# Fitting a minibinder to a cyanobacterial thermonuclease family protein

This site, on a thermonuclease family protein from unclassified Cyanobacteriota, mixes oily side chains with lysines, arginines and carboxylates. A binder has to cover the nonpolar patches while leaving nearby charges either paired or in water.

Target sequence: MPKPALKTLLPSCGQKSWGGHMWVGVALSLLAVTGLPTGVAWSLATVQDCFTGDTCKVNDNTVFYTFKILGIDAPELDQPYGKEARRYTRNLLKSHRIQLKCTTGFLKTKVCKIDMDGQDVASLIVQEGFAWDKPEESFGKYRRYQHEAMEANRGLWSDDTKAILSPFCWREPSSEQCNDPQFMP

The starting binder has 65 residues and presents a helix, a loop and three strands: MLEPKDMTEEQLVAYVAEFLAIYKEDDEPLPLEIYRMRSKDGWLYYRVDENGDLVYSFEPDPDAQ

A model of the two together, with the target as the first chain:
């Protein structure tokens, strides 16, 4: 059994403060009481194109908009397997109708969970080895699909030549988050 | 575009909570591991508890005081 990451990343029992200097208590009880909003509505759109393995443009018959697939991180275009990931996602989605649940922010790029024919598209992409699970967004939802792809040496996991660098750490090589376990294959 | 590293604690908590709301309809249980994101004022640590609810703690930067 591994040493608990829980002990090193989040103070266990104790007090926490909302704007403060204490690591304990208060935030846990406040969160548990507030609950999360019920369901985000699905919308429907047709995929026009994909710019990377995790970023695409859609038309909802009113506007075109760009979205990023929630919970995964595909290699950057200039990163190894970046163009291969784009090709996979293009072949999967271009010209298809998909359902989306997206963030509501004012951001130019929406972040969306997408479904095609009853299938979570993010899980397909990760399972075929064309993106990493992004657990800071997915809460680890796609971790097992990533492990399956790694064990089967699929896609970006098939190249044994070099250390594989996460897309986040490709973008942000100096980030201390790059020492976090989820950015290590 | 507003990225997590440019967000306040309140903005970042809302941002992460929205991801969980998008996943809420799924039947599949989520892992109970802790994740973190950098905000402009410190670190947000968070996870999903056994009931599927978001729990979090914010660690402000040492110079915030």
């Amino acid at each position: 059994m591994p040493k608990p990451a829980l002990k090193t990343l989040l103070p266990s029992c104790g007090q926490k403060s909302w704007g403060g200097h204490m690591w304990v208590g208060v935030a846990l009880s406040l969160l548990a009481v507030t609950g999360l909003p019920t369901g985000v509505a699905w919308s429907l759109a047709t995929v026009q194109d994909c710019f990377t393995g995790d970023t695409c443009k859609v038309n909802d018959n009113t506007v075109f908009y760009t979205f990023k697939i929630l919970g995964i991180d595909a290699p950057e275009l200039d990163q190894p397997y970046g163009k291969e990931a784009r090709r996979y996602t293009r072949n999967l989605l271009k010209s298809h109708r998909i359902q989306l649940k997206c963030t509501t922010g004012f951001l130019k790029t929406k972040v969306c969970k997408i479904d095609m024919d009853g299938q979570d598209v993010a899980s397909l992409i990760v399972q075929e080895g064309f993106a990493w699970d992004k657990p800071e967004e997915s809460f680890g939802k796609y971790r097992r699909y990533q492990h399956e792809a790694m064990e089967a040496n699929r896609g970006l996991w098939s190249d044994d030549t070099k250390a594989i660098l996460s897309p986040f750490c490709w973008r942000e090589p100096s980030s201390e988050q790059c020492n976090d376990p989820q950015f290590m294959p | 575009m507003l990225e997590p590293k440019d967000m306040t604690e309140e903005q970042l908590v809302a941002y992460v909570a929205e991801f969980l709301a998008i996943y809420k309809e799924d039947d599949e249980p989520l892992p109970l591991e802790i994740y973190r994101m950098r905000s402009k004022d410190g670190w947000l640590y968070y996870r999903v508890d056994e009931n599927g609810d978001l729990v979090y703690s914010f660690e402000p930067d040492p110079d915030a005081q």

All structures and effects on binding here come from computation, not experiment. Each variant is compared with the working design, the best so far, and is set aside unless it improves on it. Target residues are labelled as such; all others are the binder's.

## The binder's rim and sheet

The R47Q+Q65I change is predicted to be neutral for binding. Neither position, in the second strand or at the C-terminus, holds a steady target contact before or after, which may explain why the binder settles differently to no net effect.

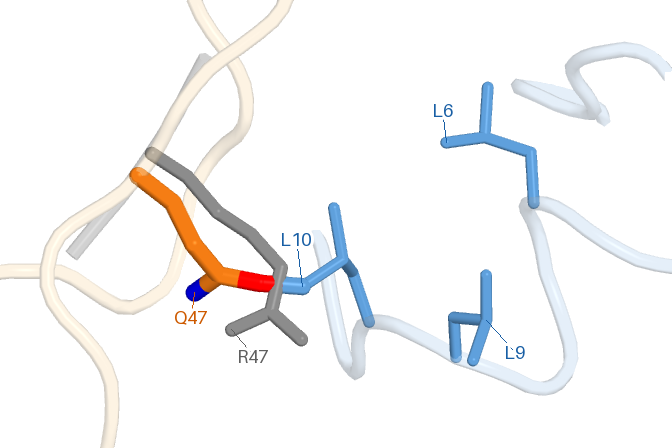
R47Q near target L6, L9 and L10, with the old side chain gray, the new one orange and target residues blue. In every panel, a dashed line is a polar contact in that particular model; only those that persist from model to model count as bonds in the text.

M1L+E25W performs on a par with the working design in the model. The N-terminal residue only grazes the target in either form. On the helix, W25 gives up the salt bridge to target K101 and finds no replacement, suggesting that this ion pair is dispensable.

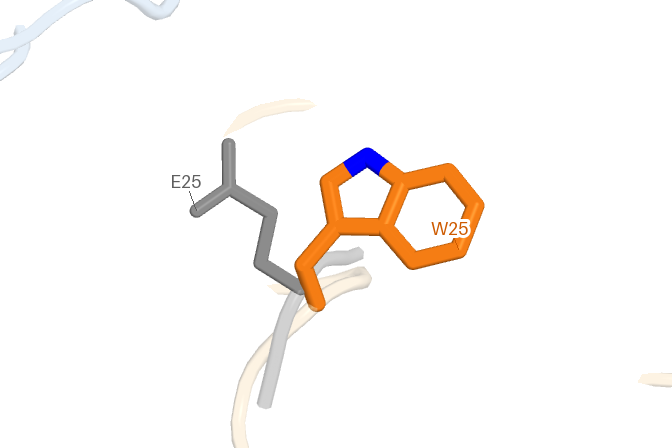
E25W, with the old binder overlaid on the new pose and no target residue close enough to draw.

Y45H+Y46D is predicted to be affinity-neutral. In the second strand, Y45 lies against target L10 and W23, while Y46 touches target E136 and F139 and hydrogen-bonds to the former's backbone. Nearly all of this disappears, but the binder moves and brings F19 and Y23 onto target F139, perhaps compensating.

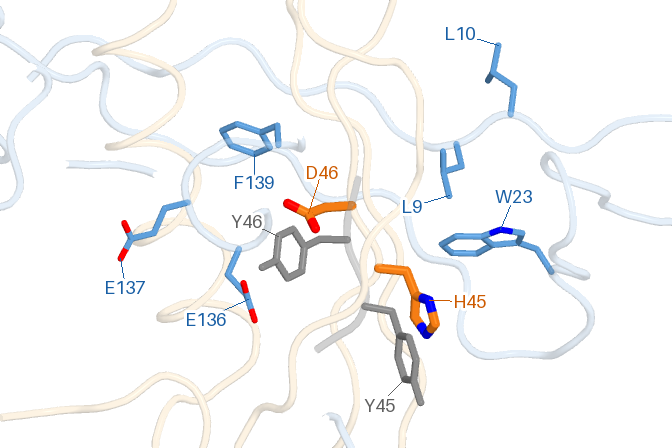
Y45H+Y46D with target L10, W23, E136 and F139.

Per the model, E33D+Y46E probably leaves recognition of the target intact. The shorter loop acid D33 still pairs with target R143. E46 keeps contact with target E136 but loses the hydrogen bond and the contact with target F139, which F19 and Y23 again reach.

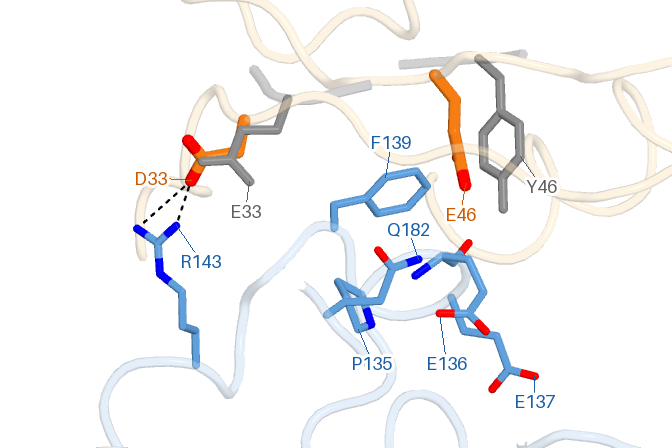
E33D+Y46E with target E136, F139 and R143.

For E28D+V55T, the computed verdict is inconsequential. In the loop, E28 bridges to target K141 and R144, whereas the shorter D28 reaches only the lysine. T55, in the third strand, just brushes target W23.

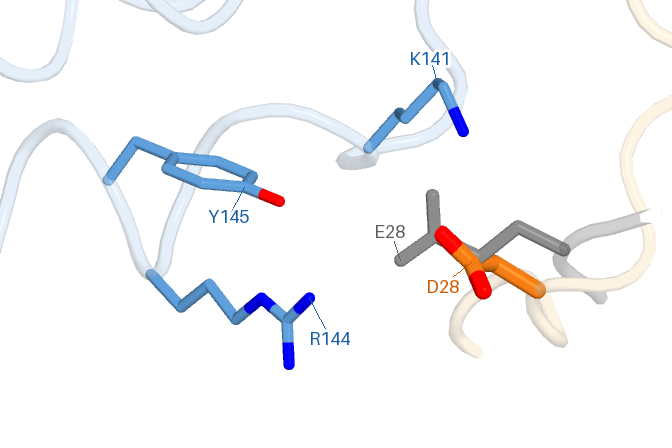
E28D with target K141, R144 and Y145.

The E9D+E28D change is also predicted to be neutral. Helix position 9 has no steady target contact with either acid, and D28 again keeps only target K141. One salt bridge here appears to be enough.

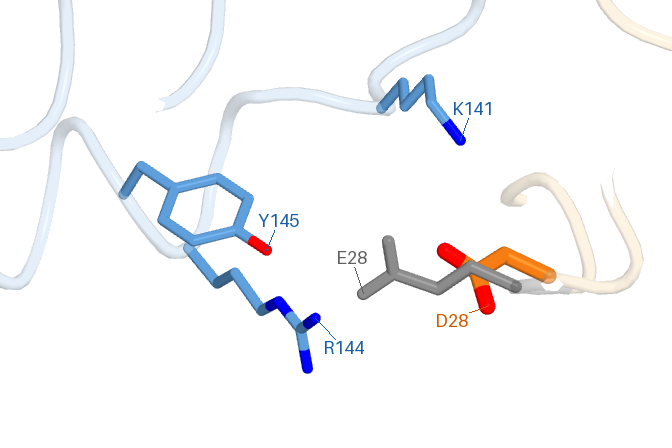
E28D with target K141 and R144.

## Around target F139

Y35H+Y46H is predicted to outperform the working design and takes its place. These neighbouring strand positions keep their partners: H35 lies against target P135 and F139, and H46 retains the contacts and hydrogen bond of Y46. Histidine offers a smaller ring that can still stack and donate a hydrogen bond, so it may fit this mixed surface better. Elsewhere, Y23 gains target F139 and P31 gains target K141, though other helix contacts are lost. Neither mutation can be credited alone.

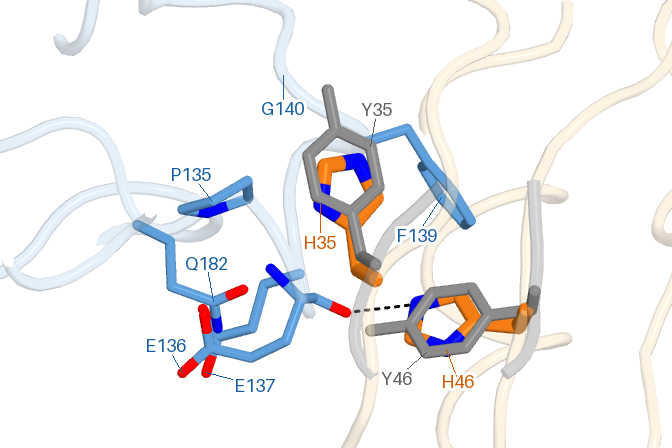
Y35H+Y46H with target P135, E136 and F139.

L54E+Y56L comes out as affinity-reducing in the prediction. In the third strand, L54 loses its light touch on target F139, and L56 only grazes target L28, where the tyrosine had no steady partner. The binder shifts, separating H35 from target P135 and E33 from target R143. A carboxylate may be unwelcome in these oily surroundings, although losing the tyrosine could also matter.

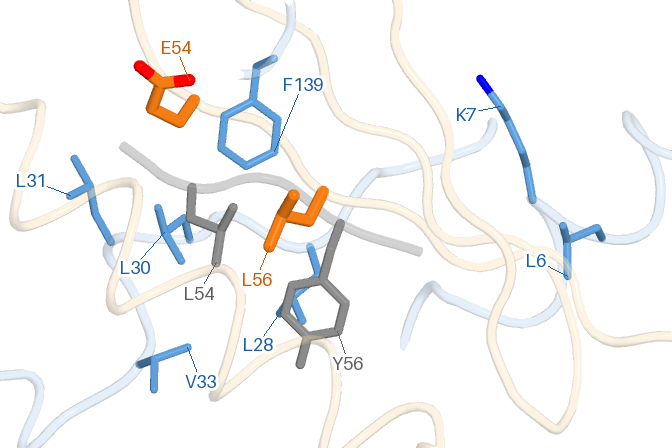
L54E+Y56L with target L28 and F139.

According to the model, L20F+L54F probably preserves recognition. F20 on the helix keeps target F139 and adds target L28. F54 rests against target V26 and F139 and makes a backbone hydrogen bond with the valine. Larger nonpolar groups seem to fit, yet the extra contacts bring no clear gain.

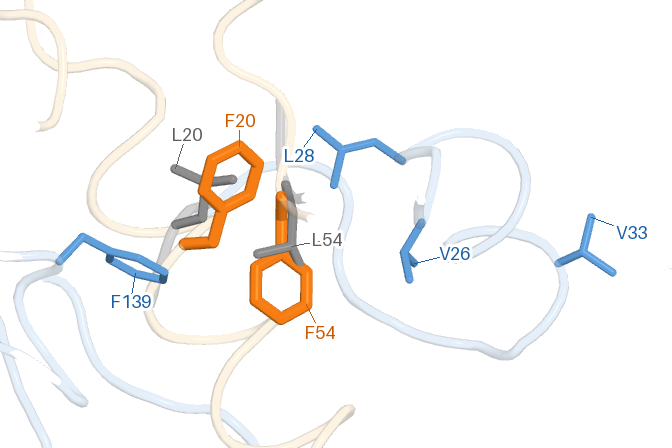
L20F+L54F with target V26, L28 and F139.

Y15I+L20M is likewise inconsequential in the calculation. As the helix repositions, I15 touches target G105, F106 and L107, where tyrosine touched only the leucine. M20 maintains contact with target F139, consistent with position 20 accepting several hydrophobic shapes.

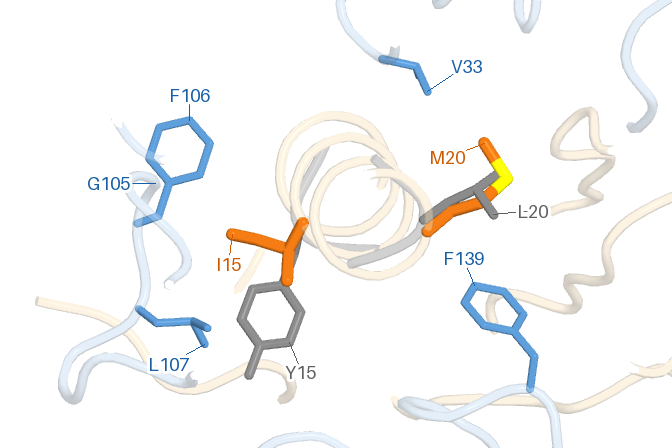
Y15I+L20M with target G105, F106, L107 and F139, the old binder overlaid on the new pose.

## The loop facing target K141

The E28A+L30A change is predicted to hurt binding. A28 cannot form the salt bridge that E28 makes with target R144 in the working design. A30 still touches target F139 but loses target K141, as does P31. Removing both the acid and the leucine's cover over the lysine's carbon chain plausibly loosens this loop.

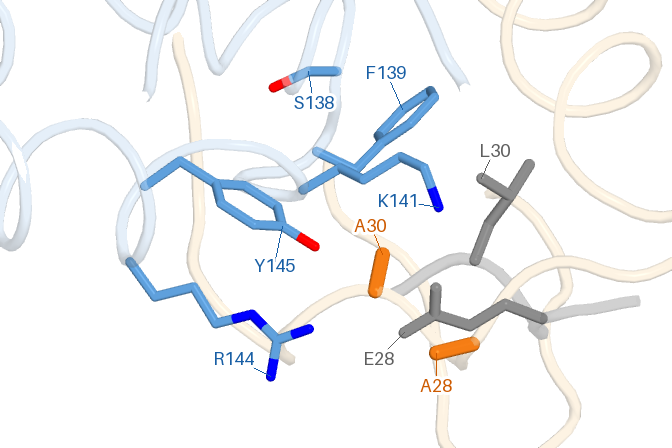
E28A+L30A with target F139, K141 and R144.

M7Q+L30Y performs worse than the working design in the model. Near the N-terminus, polar Q7 loses methionine's contact with target F106. Y30 keeps both of leucine's partners, target F139 and K141, but the binder moves and P31 again leaves the lysine. Leucine may be the best-fitting size here, though each replacement comes with another mutation.

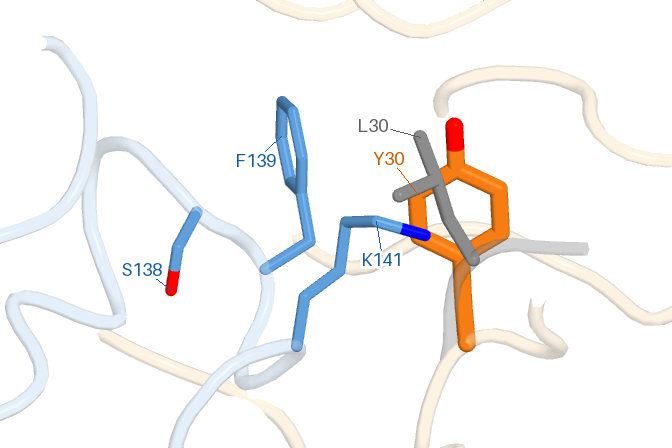
L30Y with target S138, F139 and K141.

## The helix and the strands near target Q177

M1I+E25R is predicted to be affinity-neutral. I1 adds target T109 to an existing contact with target K108. R25 exchanges the salt bridge with target K101 for a glancing contact, so even charge reversal seems tolerated, perhaps because arginine can turn toward water.

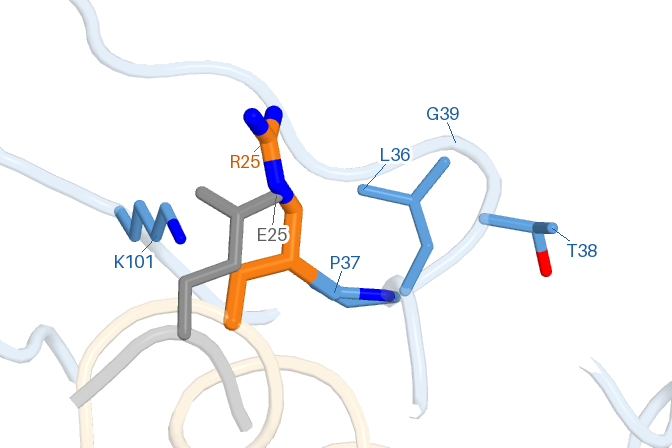
E25R with target T38, G39 and K101.

Per the model, E25A+R38F probably impairs recognition, and by a large margin. A25 trades its salt bridge for nonpolar contact with target V40 and K101. In the first strand, F38 presses against target Q177, which arginine only skimmed, and the bridge from E28 to target R144 disappears. Given the tolerance at position 25, suspicion falls on putting an oily ring in a polar region, but the contacts do not explain the size of the drop.

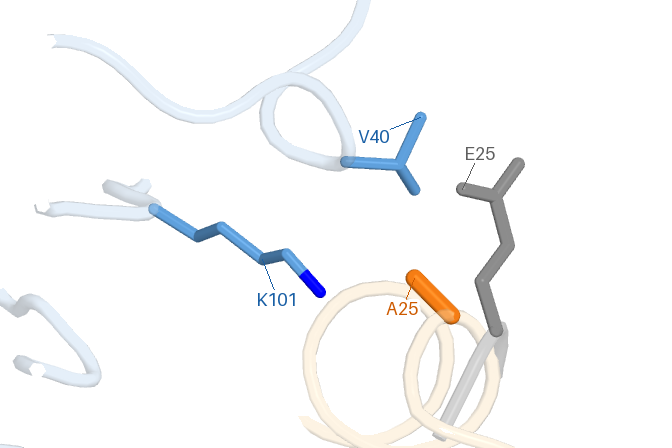
E25A with target V40 and K101, the old binder overlaid on the new pose.

For D26E+W43Y, the computed verdict is inconsequential. E26 on the helix keeps the salt bridge to target K113 but loses the one to target K141. Y43, in the second strand, retains tryptophan's contacts with target E176 and Q177 and adds a hydrogen bond to the glutamate. Gain and loss may cancel.

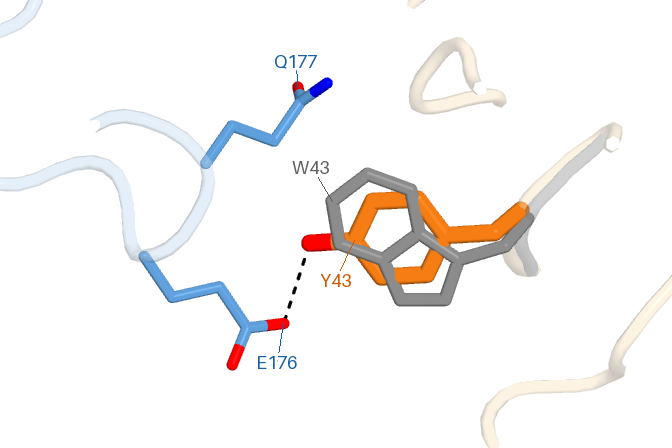
W43Y with target E176 and Q177, the old binder overlaid on the new pose.

The E18Q+E25A change is predicted to help binding, and this variant becomes the working design. Q18 stays against target T103 but loses the hydrogen bonds to the backbone of target T104 and G105. A25 lightly touches target V40 and K101. Meanwhile, Y15 gains a hydrogen bond to target E136, and E28 switches from target R144 to K113, close to the like-charged target D120. The contacts offer no simple explanation, though removing two acids may make the helix less costly to bury. The result also strengthens the case against R38F.

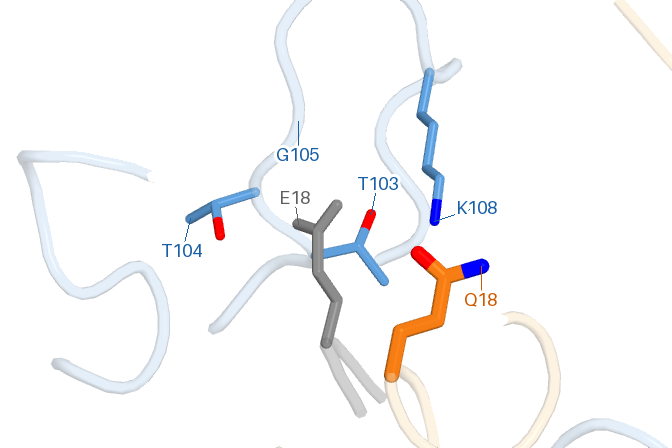
E18Q with target T103, T104 and G105.

F19L+H35K performs far worse than the working design in the prediction. F19 on the helix spans target L70, T103, V111 and E137; the smaller leucine loses the threonine and valine while picking up target F139. K35 keeps target P135 and F139 and reaches target E136, but lacks the hydrogen bond that H35 now makes to the backbone of target F139. Flat rings may fill these spots better, and either loss could be responsible.

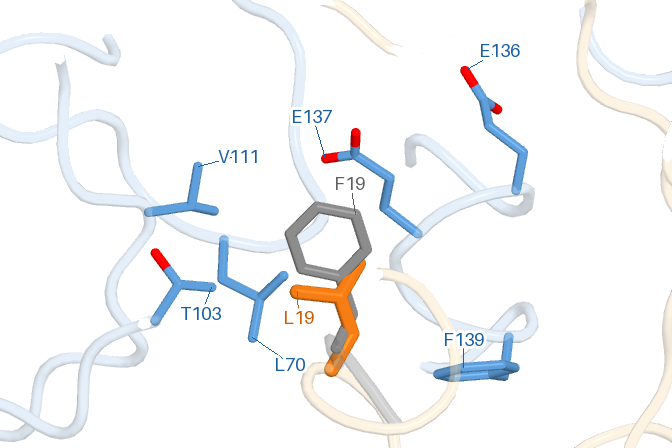
F19L+H35K with target L70, T103, V111, E136 and F139.

## What this target wants

The best design carries E18Q+E25A+Y35H+Y46H. It is predicted to bind far better than the start, with a confidently modelled interface.

Final sequence: MLEPKDMTEEQLVAYVAQFLAIYKADDEPLPLEIHRMRSKDGWLYHRVDENGDLVYSFEPDPDAQ

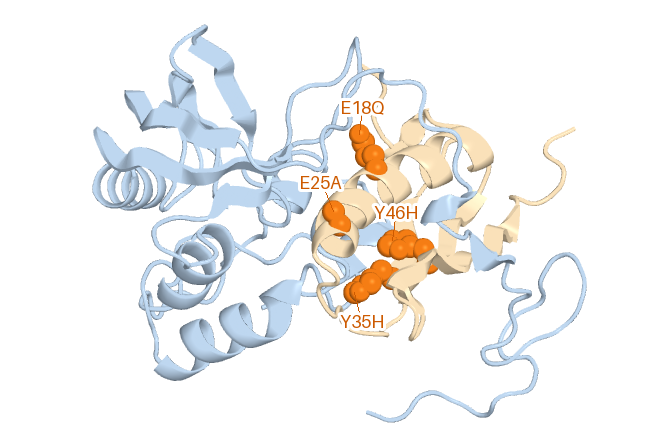
The final complex, with the target pale blue, the binder pale orange and the side chains that differ from the start as orange spheres.

The predictions favor a hydrophobic helix face, with F19, I22 and Y23 around target L70, and a cluster of L20, Y23, L30, H35, H46 and V48 around target F139. Position 20 accepts several nonpolar side chains, while leucine looks safest at 30. The histidines at 35 and 46 are favored as a pair, as are the uncharged Q18 and A25.

At the rim, the predictions support an acid at 28 near the target's basic residues, arginine at 38 and an aromatic ring at 43 beside target Q177. The third strand, which pairs with the backbone of target V24 and V26, appears to prefer a nonpolar residue at 54.

They argue against stripping the loop to alanines, putting an acid at 54, placing phenylalanine at 38, or removing the rings at 19 and 35 together. Each of these warnings rests on paired mutations, so the individual causes remain inferences.